The site on erythromycin 3''-O-methyltransferase poses a mixed chemical problem. Its methionine and tryptophan side chains offer nonpolar surface, but they lie among arginines, lysines, glutamates and loop backbone, whose polar groups are costly to bury without a partner.

Target sequence: MFNRIIGNTRKPESNFWGRMMLRGMNLGHNAMAVWCIDKCIKPQGNEDILDVGCGGGRNIAHFLKRTEGRVYGIDYSPESVKKSIEVNRHAIAQKRAEIYEANVSAIPFDDEMFDIVTDFETIYFWNNIDSAFRQVSRVLKTGGRFVVCNELASPKGNELWMKSLDMPIYTVEEIEQMMLANGFDTVESFRRHRLPHIVVIGTKKS

Starting binder, a three-helix minibinder of 73 residues: EPRTLEQLLLDLEGTDHIDDDSVAAGIRAHEQVVADVKRAYPPGDPEAEMAIAIANLILANILKAYANRDLDQ

A model of the two together, with the target as the first chain:
């Protein structure tokens, strides 16, 4: 790990280019996220929700429109947290949202705090997948749901870039099996009609 | 002053379409990345080639989104 040096400038951190590539590839995925929220998750209107890898906070804003509960976000990137706070500043002032810089392997919230934990398009950055799943399970209430939403589980045309950046490629079936192995049952998957958009939802078991 | 590539992409995440100013900012961010990589790496370094290829892909995706301004539809 090092900073960029011009003459003596360090290189970017190891996941920087992977994060930038995916942000570029995910331009225009707002409709996928809304489909996931409205057709797969279907909030009842009072859930407390955590969005892991919240980026610039667009999906936090979507959830705030669908629940009277509190909506939280974490992201590894300080720039993401700063932007997400700006986007959601009114909800934060109203104590409806909180956003923190954090790694999914060490989620800064209490046990059994959330009804729903989401990951939109960032699971490929989770360096220690078992630690991350344990943290997600820890902060979910019993009966709470873990939601993973991605464009196509096998990202066609990007396999070379994913491999070169040490970003694992997960199929729907692999995500399902990871959930089953980590304290989730009643695992469901969804495919958006005629689109390469998938959702996998696991329910935390007692 | 000029936004970094990361700042630009975060700003674009929250918009419904890409405008002319965003394309210009994308071109400037790409140029800055290429210049910075060339200063930090020797010619032909595989990590530098990868960084430039990804920067090219990001710019191409911005231009594609600009051409298809109703991607959420």
């Amino acid at each position: 790990m090092f900073n960029r040096i011009i003459g003596n400038t360090r290189k970017p951190e190891s996941n920087f280019w992977g994060r930038m590539m995916l942000r570029g590839m995910n331009l225009g995925h707002n409709a996928m996220a809304v489909w996931c929220i409205d057709k797969c998750i279907k909030p009842q209107g009072n859930e407390d929700i955590l969005d892991v890898g919240c980026g610039g906070g667009r999906n936090i804003a979507h959830f705030l429109k669908r629940t009277e509960g509190r909506v939280y976000g974490i992201d590894y990137s300080p720039e993401s947290v700063k932007k997400s706070i700006e986007v959601n500043r009114h909800a934060i002032a109203q104590k409806r949202a909180e956003i923190y810089e954090a790694n999914v392997s060490a989620i800064p919230f209490d046990d059994e705090m959330f009804d729903i934990v989401t990951d939109f398009e960032t699971i490929y950055f989770w360096n220690n997948i078992d630690s991350a799943f344990r943290q997600v399970s820890r902060v979910l209430k019993t009966g709470g749901r873990f939601v993973v939403c991605n464009e196509l589980a096998s990202p066609k045309g990007n396999e070379l870039w994913m491999k070169s950046l040490d970003m694992p490629i997960y199929t729907v079936e692999e995500i399902e099996q990871m959930m089953l192995a980590n304290g989730f049952d009643t695992v469901e998957s969804f495919r958006r009609h005629r689109l390469p958009h998938i959702v996998v939802i696991g329910t935390k078991k007692s | 002053e000029p936004r970094t590539l990361e700042q630009l992409l975060l700003d674009l995440e929250g918009t419904d379409h890409i405008d002319d100013d965003s394309v210009a900012a994308g071109i400037r961010a790409h140029e800055q990345v290429v210049a910075d990589v060339k200063r930090a790496y020797p010619p032909g370094d595989p990590e530098a080639e990868m960084a430039i290829a990804i920067a090219n892909l990001i710019l191409a995706n911005i231009l594609k989104a600009y051409a298809n301004r109703d991607l959420d539809q």

The structures and changes in binding described here all come from computation, not experiment. Each design introduces substitutions into the template, the best binder so far, and is compared with it.

## Design 1

L9R+I58V+A65L amounts to a large predicted setback. In the template, Leu9 in helix 1 lies against target Met20 and Arg23, Ile58 in helix 3 covers target Met20 and Met21, and Ala65 grazes target Leu27. The variant has no reliable pose, but placing a positive charge beside an arginine and trimming a nonpolar contact are both plausible costs.

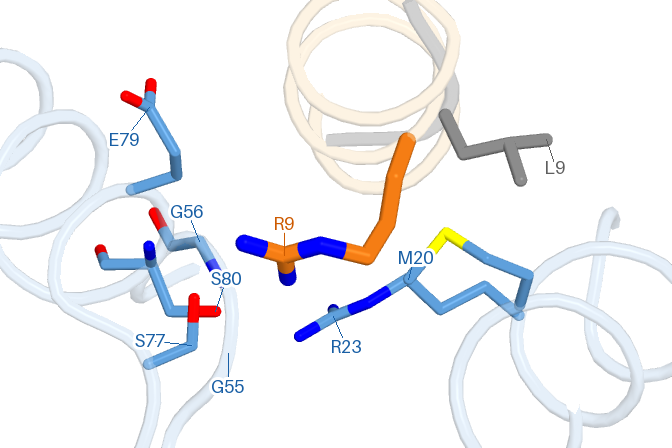
L9R laid onto the template's pose near target Met20 and Arg23, with the old side chain gray, the new one orange and target residues blue. Dashes in these pictures mark polar contacts in a single prediction; the description keeps to bonds found in a majority of the models.

## Design 2

Once E6I+Q7R is introduced, the binder is predicted to be weaker. Binder Glu6, in helix 1, forms a salt bridge with target Arg19, hydrogen-bonds to target Ser77 and touches target Phe16, Met20 and Glu79. Isoleucine, lacking a polar group, keeps only Met20. Arg7 finds no steady replacement for the hydrogen bond from Gln7 to target Glu79, and the pose shifts.

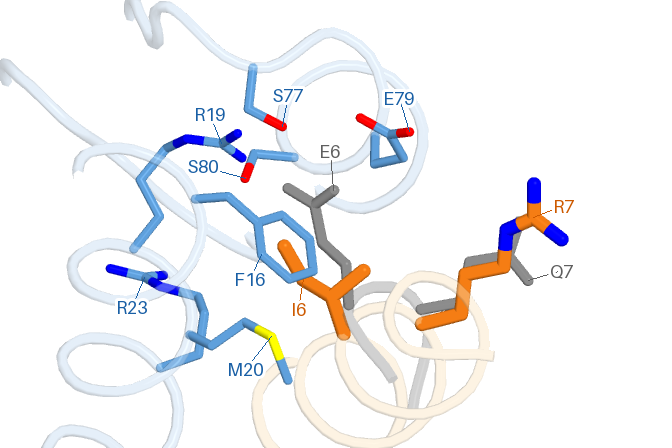
E6I+Q7R with target Arg19, Met20, Ser77 and Glu79.

## Design 3

E6R+R39M leads to severe predicted impairment, and the binder cannot be placed with confidence. Binder Arg39, in helix 2, only brushes target Ile6 and Gly7. The likelier cause is therefore the charge reversal at position 6, which would turn attraction to target Arg19 into repulsion.

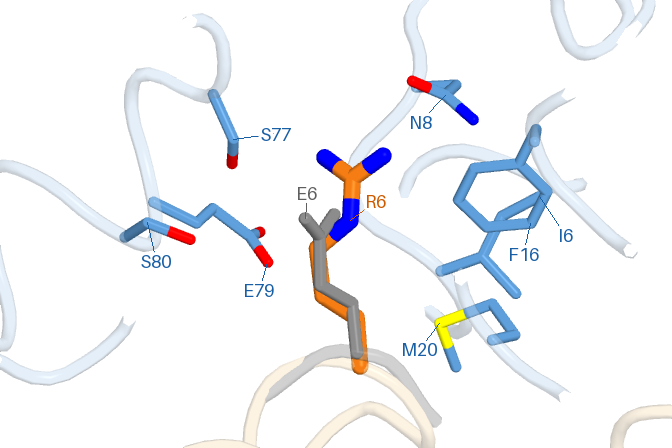
E6R with target Phe16, Met20, Ser77 and Glu79.

## Design 4

The E6A+Y41H+L71Y variant is expected to bind the target less well. Binder Ala6 keeps target Met20 and makes a backbone hydrogen bond to target Ile5, but gives up the glutamate's polar partners. Loop residue His41 loses the tyrosine's contact with target Lys11, and Tyr71, late in helix 3, finds no steady partner. The Gln7 bond to target Glu79 also disappears.

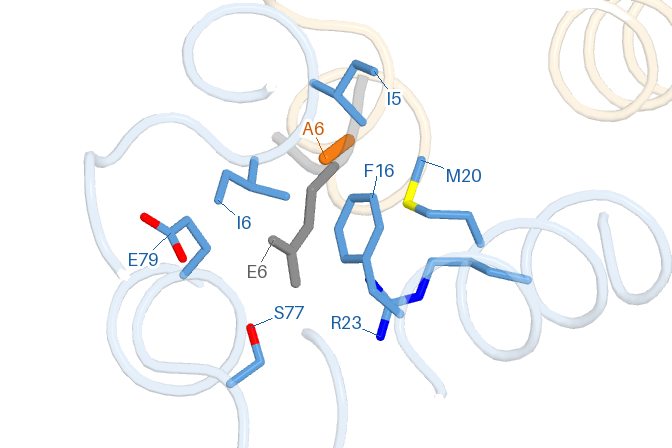
E6A with target Ile5, Met20, Ser77 and Glu79.

## Design 5

For L9I+L10F+L71Y, the prediction is a major setback, with no dependable pose. Binder Leu10 sits among target Arg23, Gly55, Glu79, Ser80 and Lys83, where a rigid aromatic ring may not fit. Isoleucine branches closer to the backbone than Leu9 and may meet target Met20 less well. Binder position 71 is peripheral.

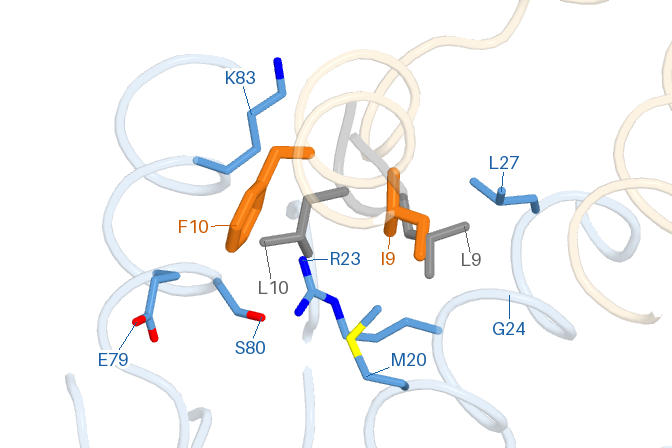
L10F and L9I with target Met20, Arg23, Glu79 and Lys83.

## Design 6

With V33F+D36S+R39E, all in helix 2, the modelled binder becomes weaker. Phe33 retains the valine's contact with target Trp17 and adds target Ile5. However, neutral Ser36 forfeits the salt bridge from Asp36 to target Arg4, and Glu39 makes no lasting contact. Binder Glu6 also loses target Arg19, so the broken ion pairs may outweigh the added packing.

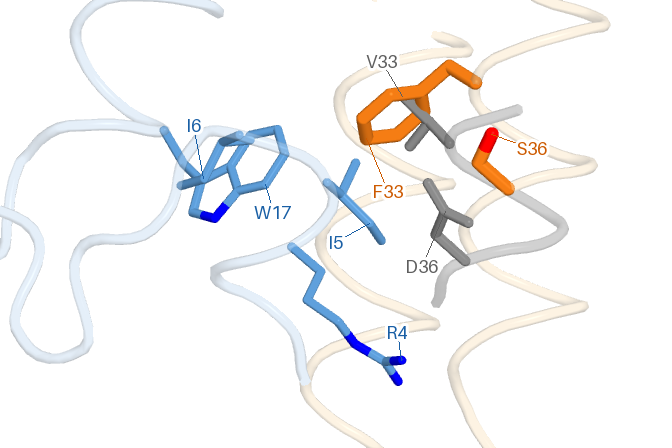
V33F and D36S with target Arg4, Ile5 and Trp17.

## Design 7

T4S+G14S brings a predicted enhancement of binding. Neither original residue holds a steady target contact. Now Ser4, just before helix 1, grazes target Met1, and Ser14, at that helix's end, makes a backbone hydrogen bond with target Arg58. The pose shifts, bringing binder Leu5 against target Trp17 and Met20 and giving Glu6 another salt bridge, to target Arg23. The benefit may come partly from this reseating. Both substitutions enter the template.

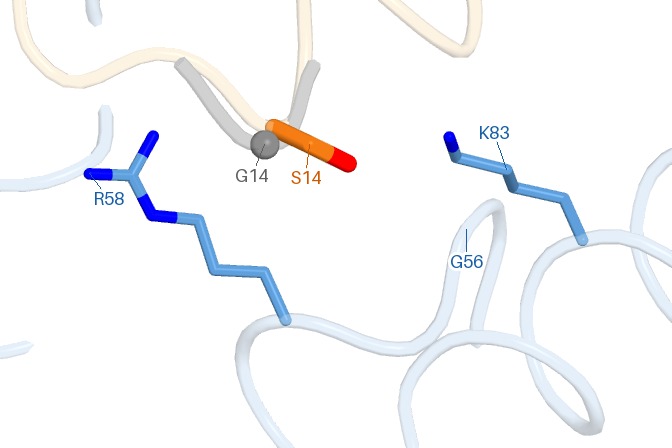
G14S with target Gly56, Arg58 and Lys83.

## Design 8

The E13W+Y41M+E47N variant is predicted to bind far worse, and its placement is uncertain. In the template, Glu13 in helix 1 pairs with target Arg23, while Glu47 in helix 3 pairs with target Lys11, which Tyr41 lightly touches. Neither tryptophan nor asparagine can supply the lost negative charge, a likely reason for the decline.

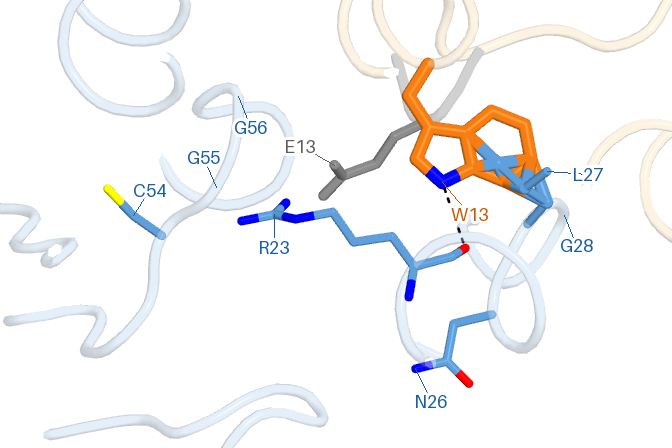
E13W with target Arg23, Asn26, Gly55 and Gly56.

## Design 9

E6D+L9I+D11K represents a steep predicted setback, yielding no trustworthy pose. Aspartate keeps the charge of binder Glu6 but may be too short to reach target Arg19, Arg23 and Ser77. Ile9 reshapes the contact with target Met20. Binder Lys11 also puts a positive charge where Asp11 paired with target Lys83, so the shorter acid cannot be judged alone.

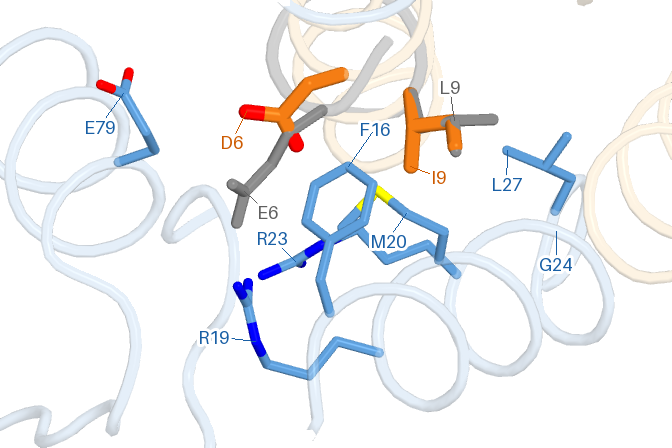
E6D and L9I laid onto the template's pose near target Arg19, Met20 and Arg23.

## Design 10

After D11N+L71R, the binder is computed to be weaker. Binder Asn11 still reaches target Lys83, but through a hydrogen bond instead of a salt bridge. Neither leucine nor arginine at position 71 engages the target steadily. The pose moves and binder Glu6 loses target Arg23. The charge at position 11 probably matters, since asparagine preserves the shape of aspartate.

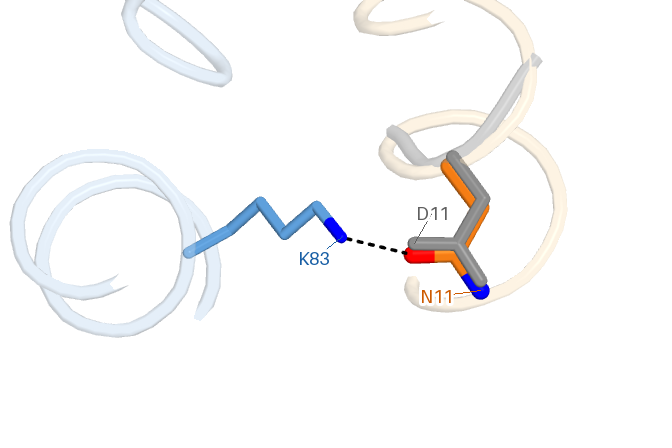
D11N with target Lys83.

## Design 11

What follows from L10R+Y41R+E47D is heavy predicted impairment, with no well-defined complex. Binder Arg10 would place a positive charge between target Arg23 and Lys83, where leucine packs neutrally. Arg41 would add another near target Lys11, just as Asp47 shortens the acid that pairs with that lysine.

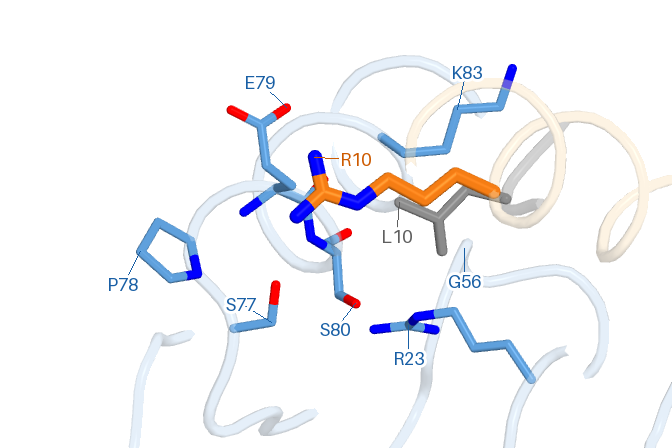
L10R laid onto the template's pose near target Arg23, Glu79, Ser80 and Lys83.

## Design 12

The L5T+E6F+L57F variant is expected to bind much worse. The smaller Thr5 keeps target Met20 but loses target Trp17. Phe6 touches the same target residues as the glutamate, without its salt bridges or hydrogen bond. In helix 3, Phe57 rests against target Met21, Met25 and Trp161, a firmer contact than leucine made. The losses in helix 1 appear to dominate.

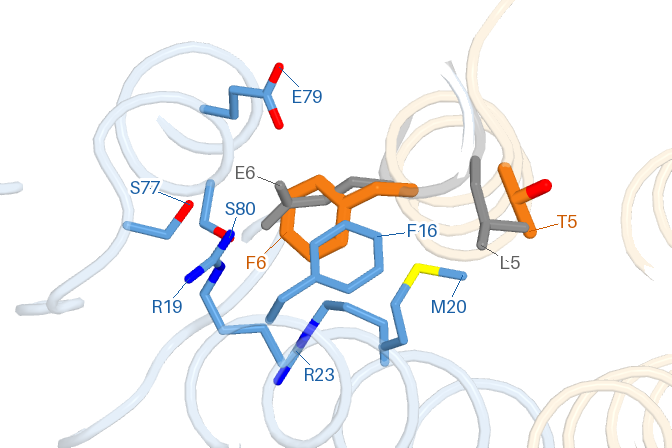
E6F and L5T with target Arg19, Met20, Arg23 and Ser77.

## Design 13

D36E+L57F+N61K is a predicted improvement. The longer Glu36 trades target Phe2 for Ile5 and Ile6, hydrogen-bonding to the latter's backbone. Phe57 lies across target Met21, Gly24 and Met25. Where binder Asn61 met only target Gly24, lysine also runs along target Met25 and Leu27, bonds to the Leu27 backbone and forms a salt bridge with target Glu151. Greater reach plausibly helps at each position, although individual contributions are unresolved. All three substitutions join the template.

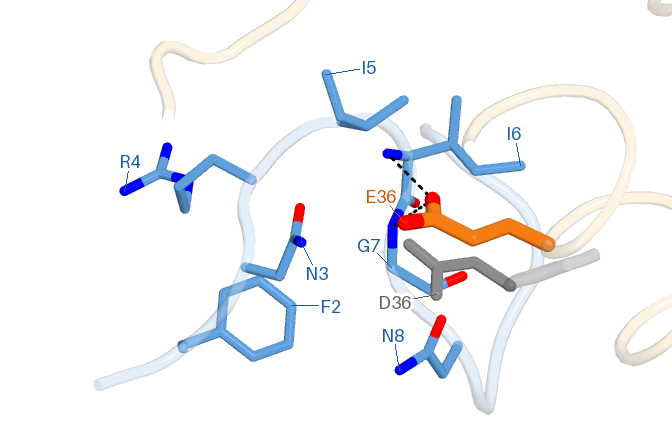
D36E with target Phe2, Arg4, Ile5 and Ile6.

## Design 14

Once L5R+K61R is introduced, the predicted binder is far weaker. Arg61 keeps the salt bridge to target Glu151 and hydrogen-bonds to target His29 and the backbone of Gly24, Met25 and Leu27, though it packs less extensively. Arg5 loses the leucine's nonpolar contact with target Ile5 and only skims Met20. The pose shifts, and binder Val33 and Glu36 also release target Ile5. The extra hydrogen bonds apparently cannot compensate.

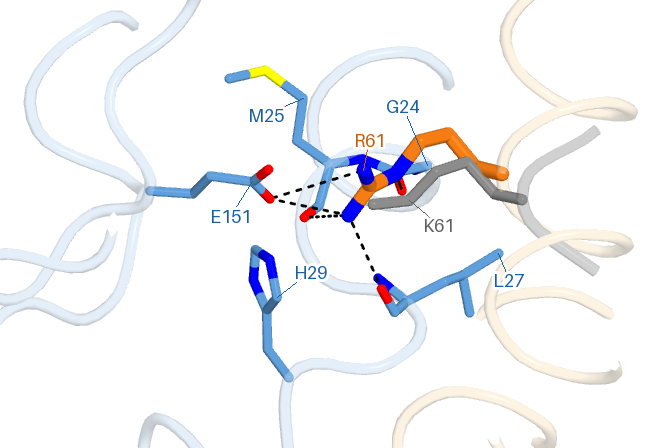
K61R with target Gly24, Leu27, His29 and Glu151.

## Design 15

E1D+E6H+R39F results in strong predicted impairment. Binder Asp1 loses the terminal contact with target Met1, and position 39 stays disengaged. His6 lies against target Phe16, Met20 and Glu79 but lacks the glutamate's bonds to Arg19 and Ser77. Binder Gln7 loses target Glu79 as well, suggesting that helix 1 is less well anchored.

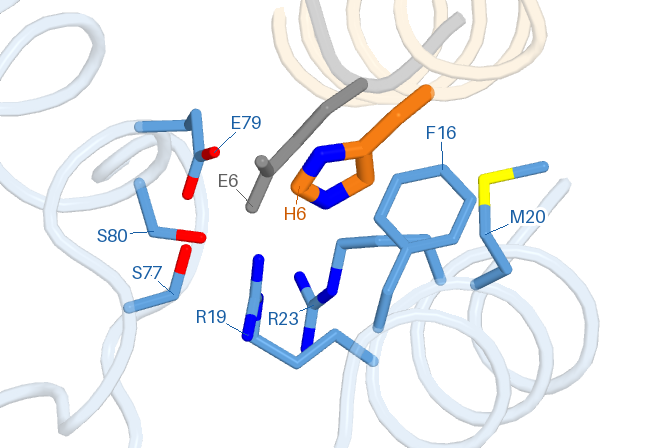
E6H with target Phe16, Arg19, Ser77 and Glu79.

## Design 16

The E6K+Q7N+E47L variant is computed to bind far less well and has no credible pose. Binder Lys6 would face the like charge of target Arg19, Asn7 may fall short of target Glu79, and Leu47 cannot form a salt bridge with target Lys11. Any of these could contribute.

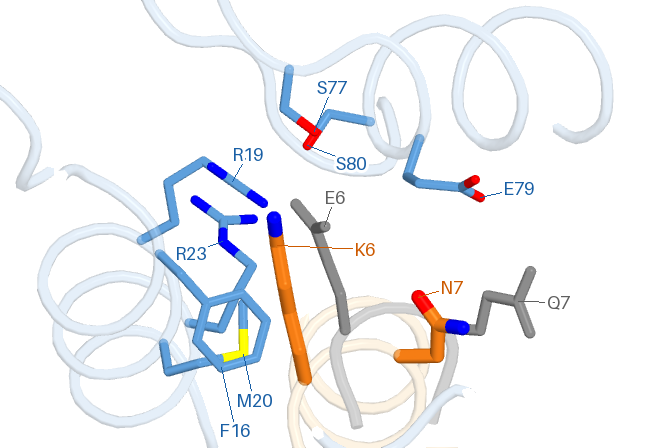
E6K and Q7N laid onto the template's pose near target Arg19, Ser77 and Glu79.

## Design 17

For E13S+V33Y+Y41D, the predicted outcome is a large setback. Ser13 keeps the backbone hydrogen bond with target Arg58 and touches target Asn26, but loses the salt bridge to target Arg23. Binder Glu6 takes up that arginine and leaves target Ser77 and Glu79, so Glu13 may help keep it in position. Tyr33 retains target Trp17 while swapping Ile5 for Ile6, and Asp41 loses target Lys11.

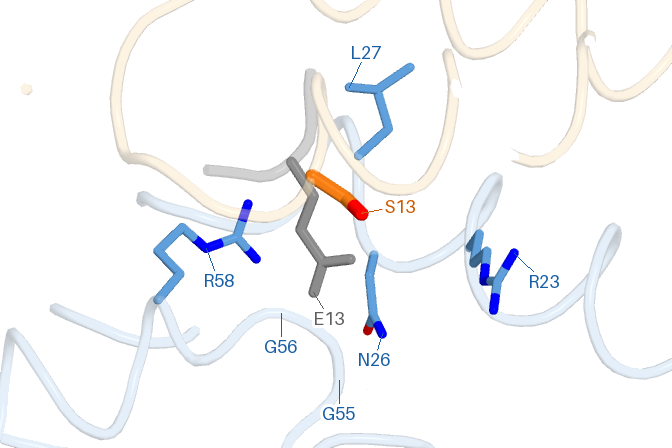
E13S with target Arg23, Asn26 and Arg58.

## What the predictions favor

The best binder overall is Design 13, carrying T4S+G14S+D36E+L57F+N61K. It has a confidently modelled interface and is predicted to bind far better than the starting binder.

Final sequence: EPRSLEQLLLDLESTDHIDDDSVAAGIRAHEQVVAEVKRAYPPGDPEAEMAIAIANFILAKILKAYANRDLDQ

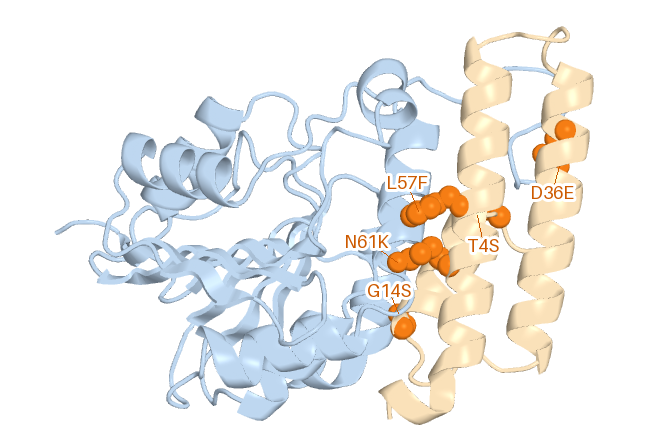
The final complex, with the target pale blue, the binder pale orange and side chains that differ from the start as orange spheres.

Because substitutions always came in groups, preferences at single positions remain inferences. The predictions favor acids facing the target's basic residues: binder Glu6 with Arg19, Asp11 with Lys83, Glu13 with Arg23 and Glu47 with Lys11. Every design replacing Glu6 fares worse, consistent with a need for both its charge and its length. Beside it, Gln7 supplies a hydrogen bond to target Glu79.

They also favor leucines at binder positions 5, 9 and 10, and nonpolar residues in helix 3 (Met50, Ile54, Phe57 and Ile58) over the patch formed by target Trp17, Met20, Met21, Met25 and Trp161. Binder Val33 and Tyr41 add packing against target Trp17 and Lys11, respectively. Long polar side chains suit the edges, with binder Glu36 reaching the backbone of target Ile6 and Lys61 reaching target Glu151. Serines at binder positions 4 and 14 accompany a better predicted fit.

The changes to avoid are neutralizing or reversing the paired acids, putting arginine in place of the helix 1 leucines, and trading a salt bridge for bulk. Binder positions 39 and 71 show little prospect of useful contact.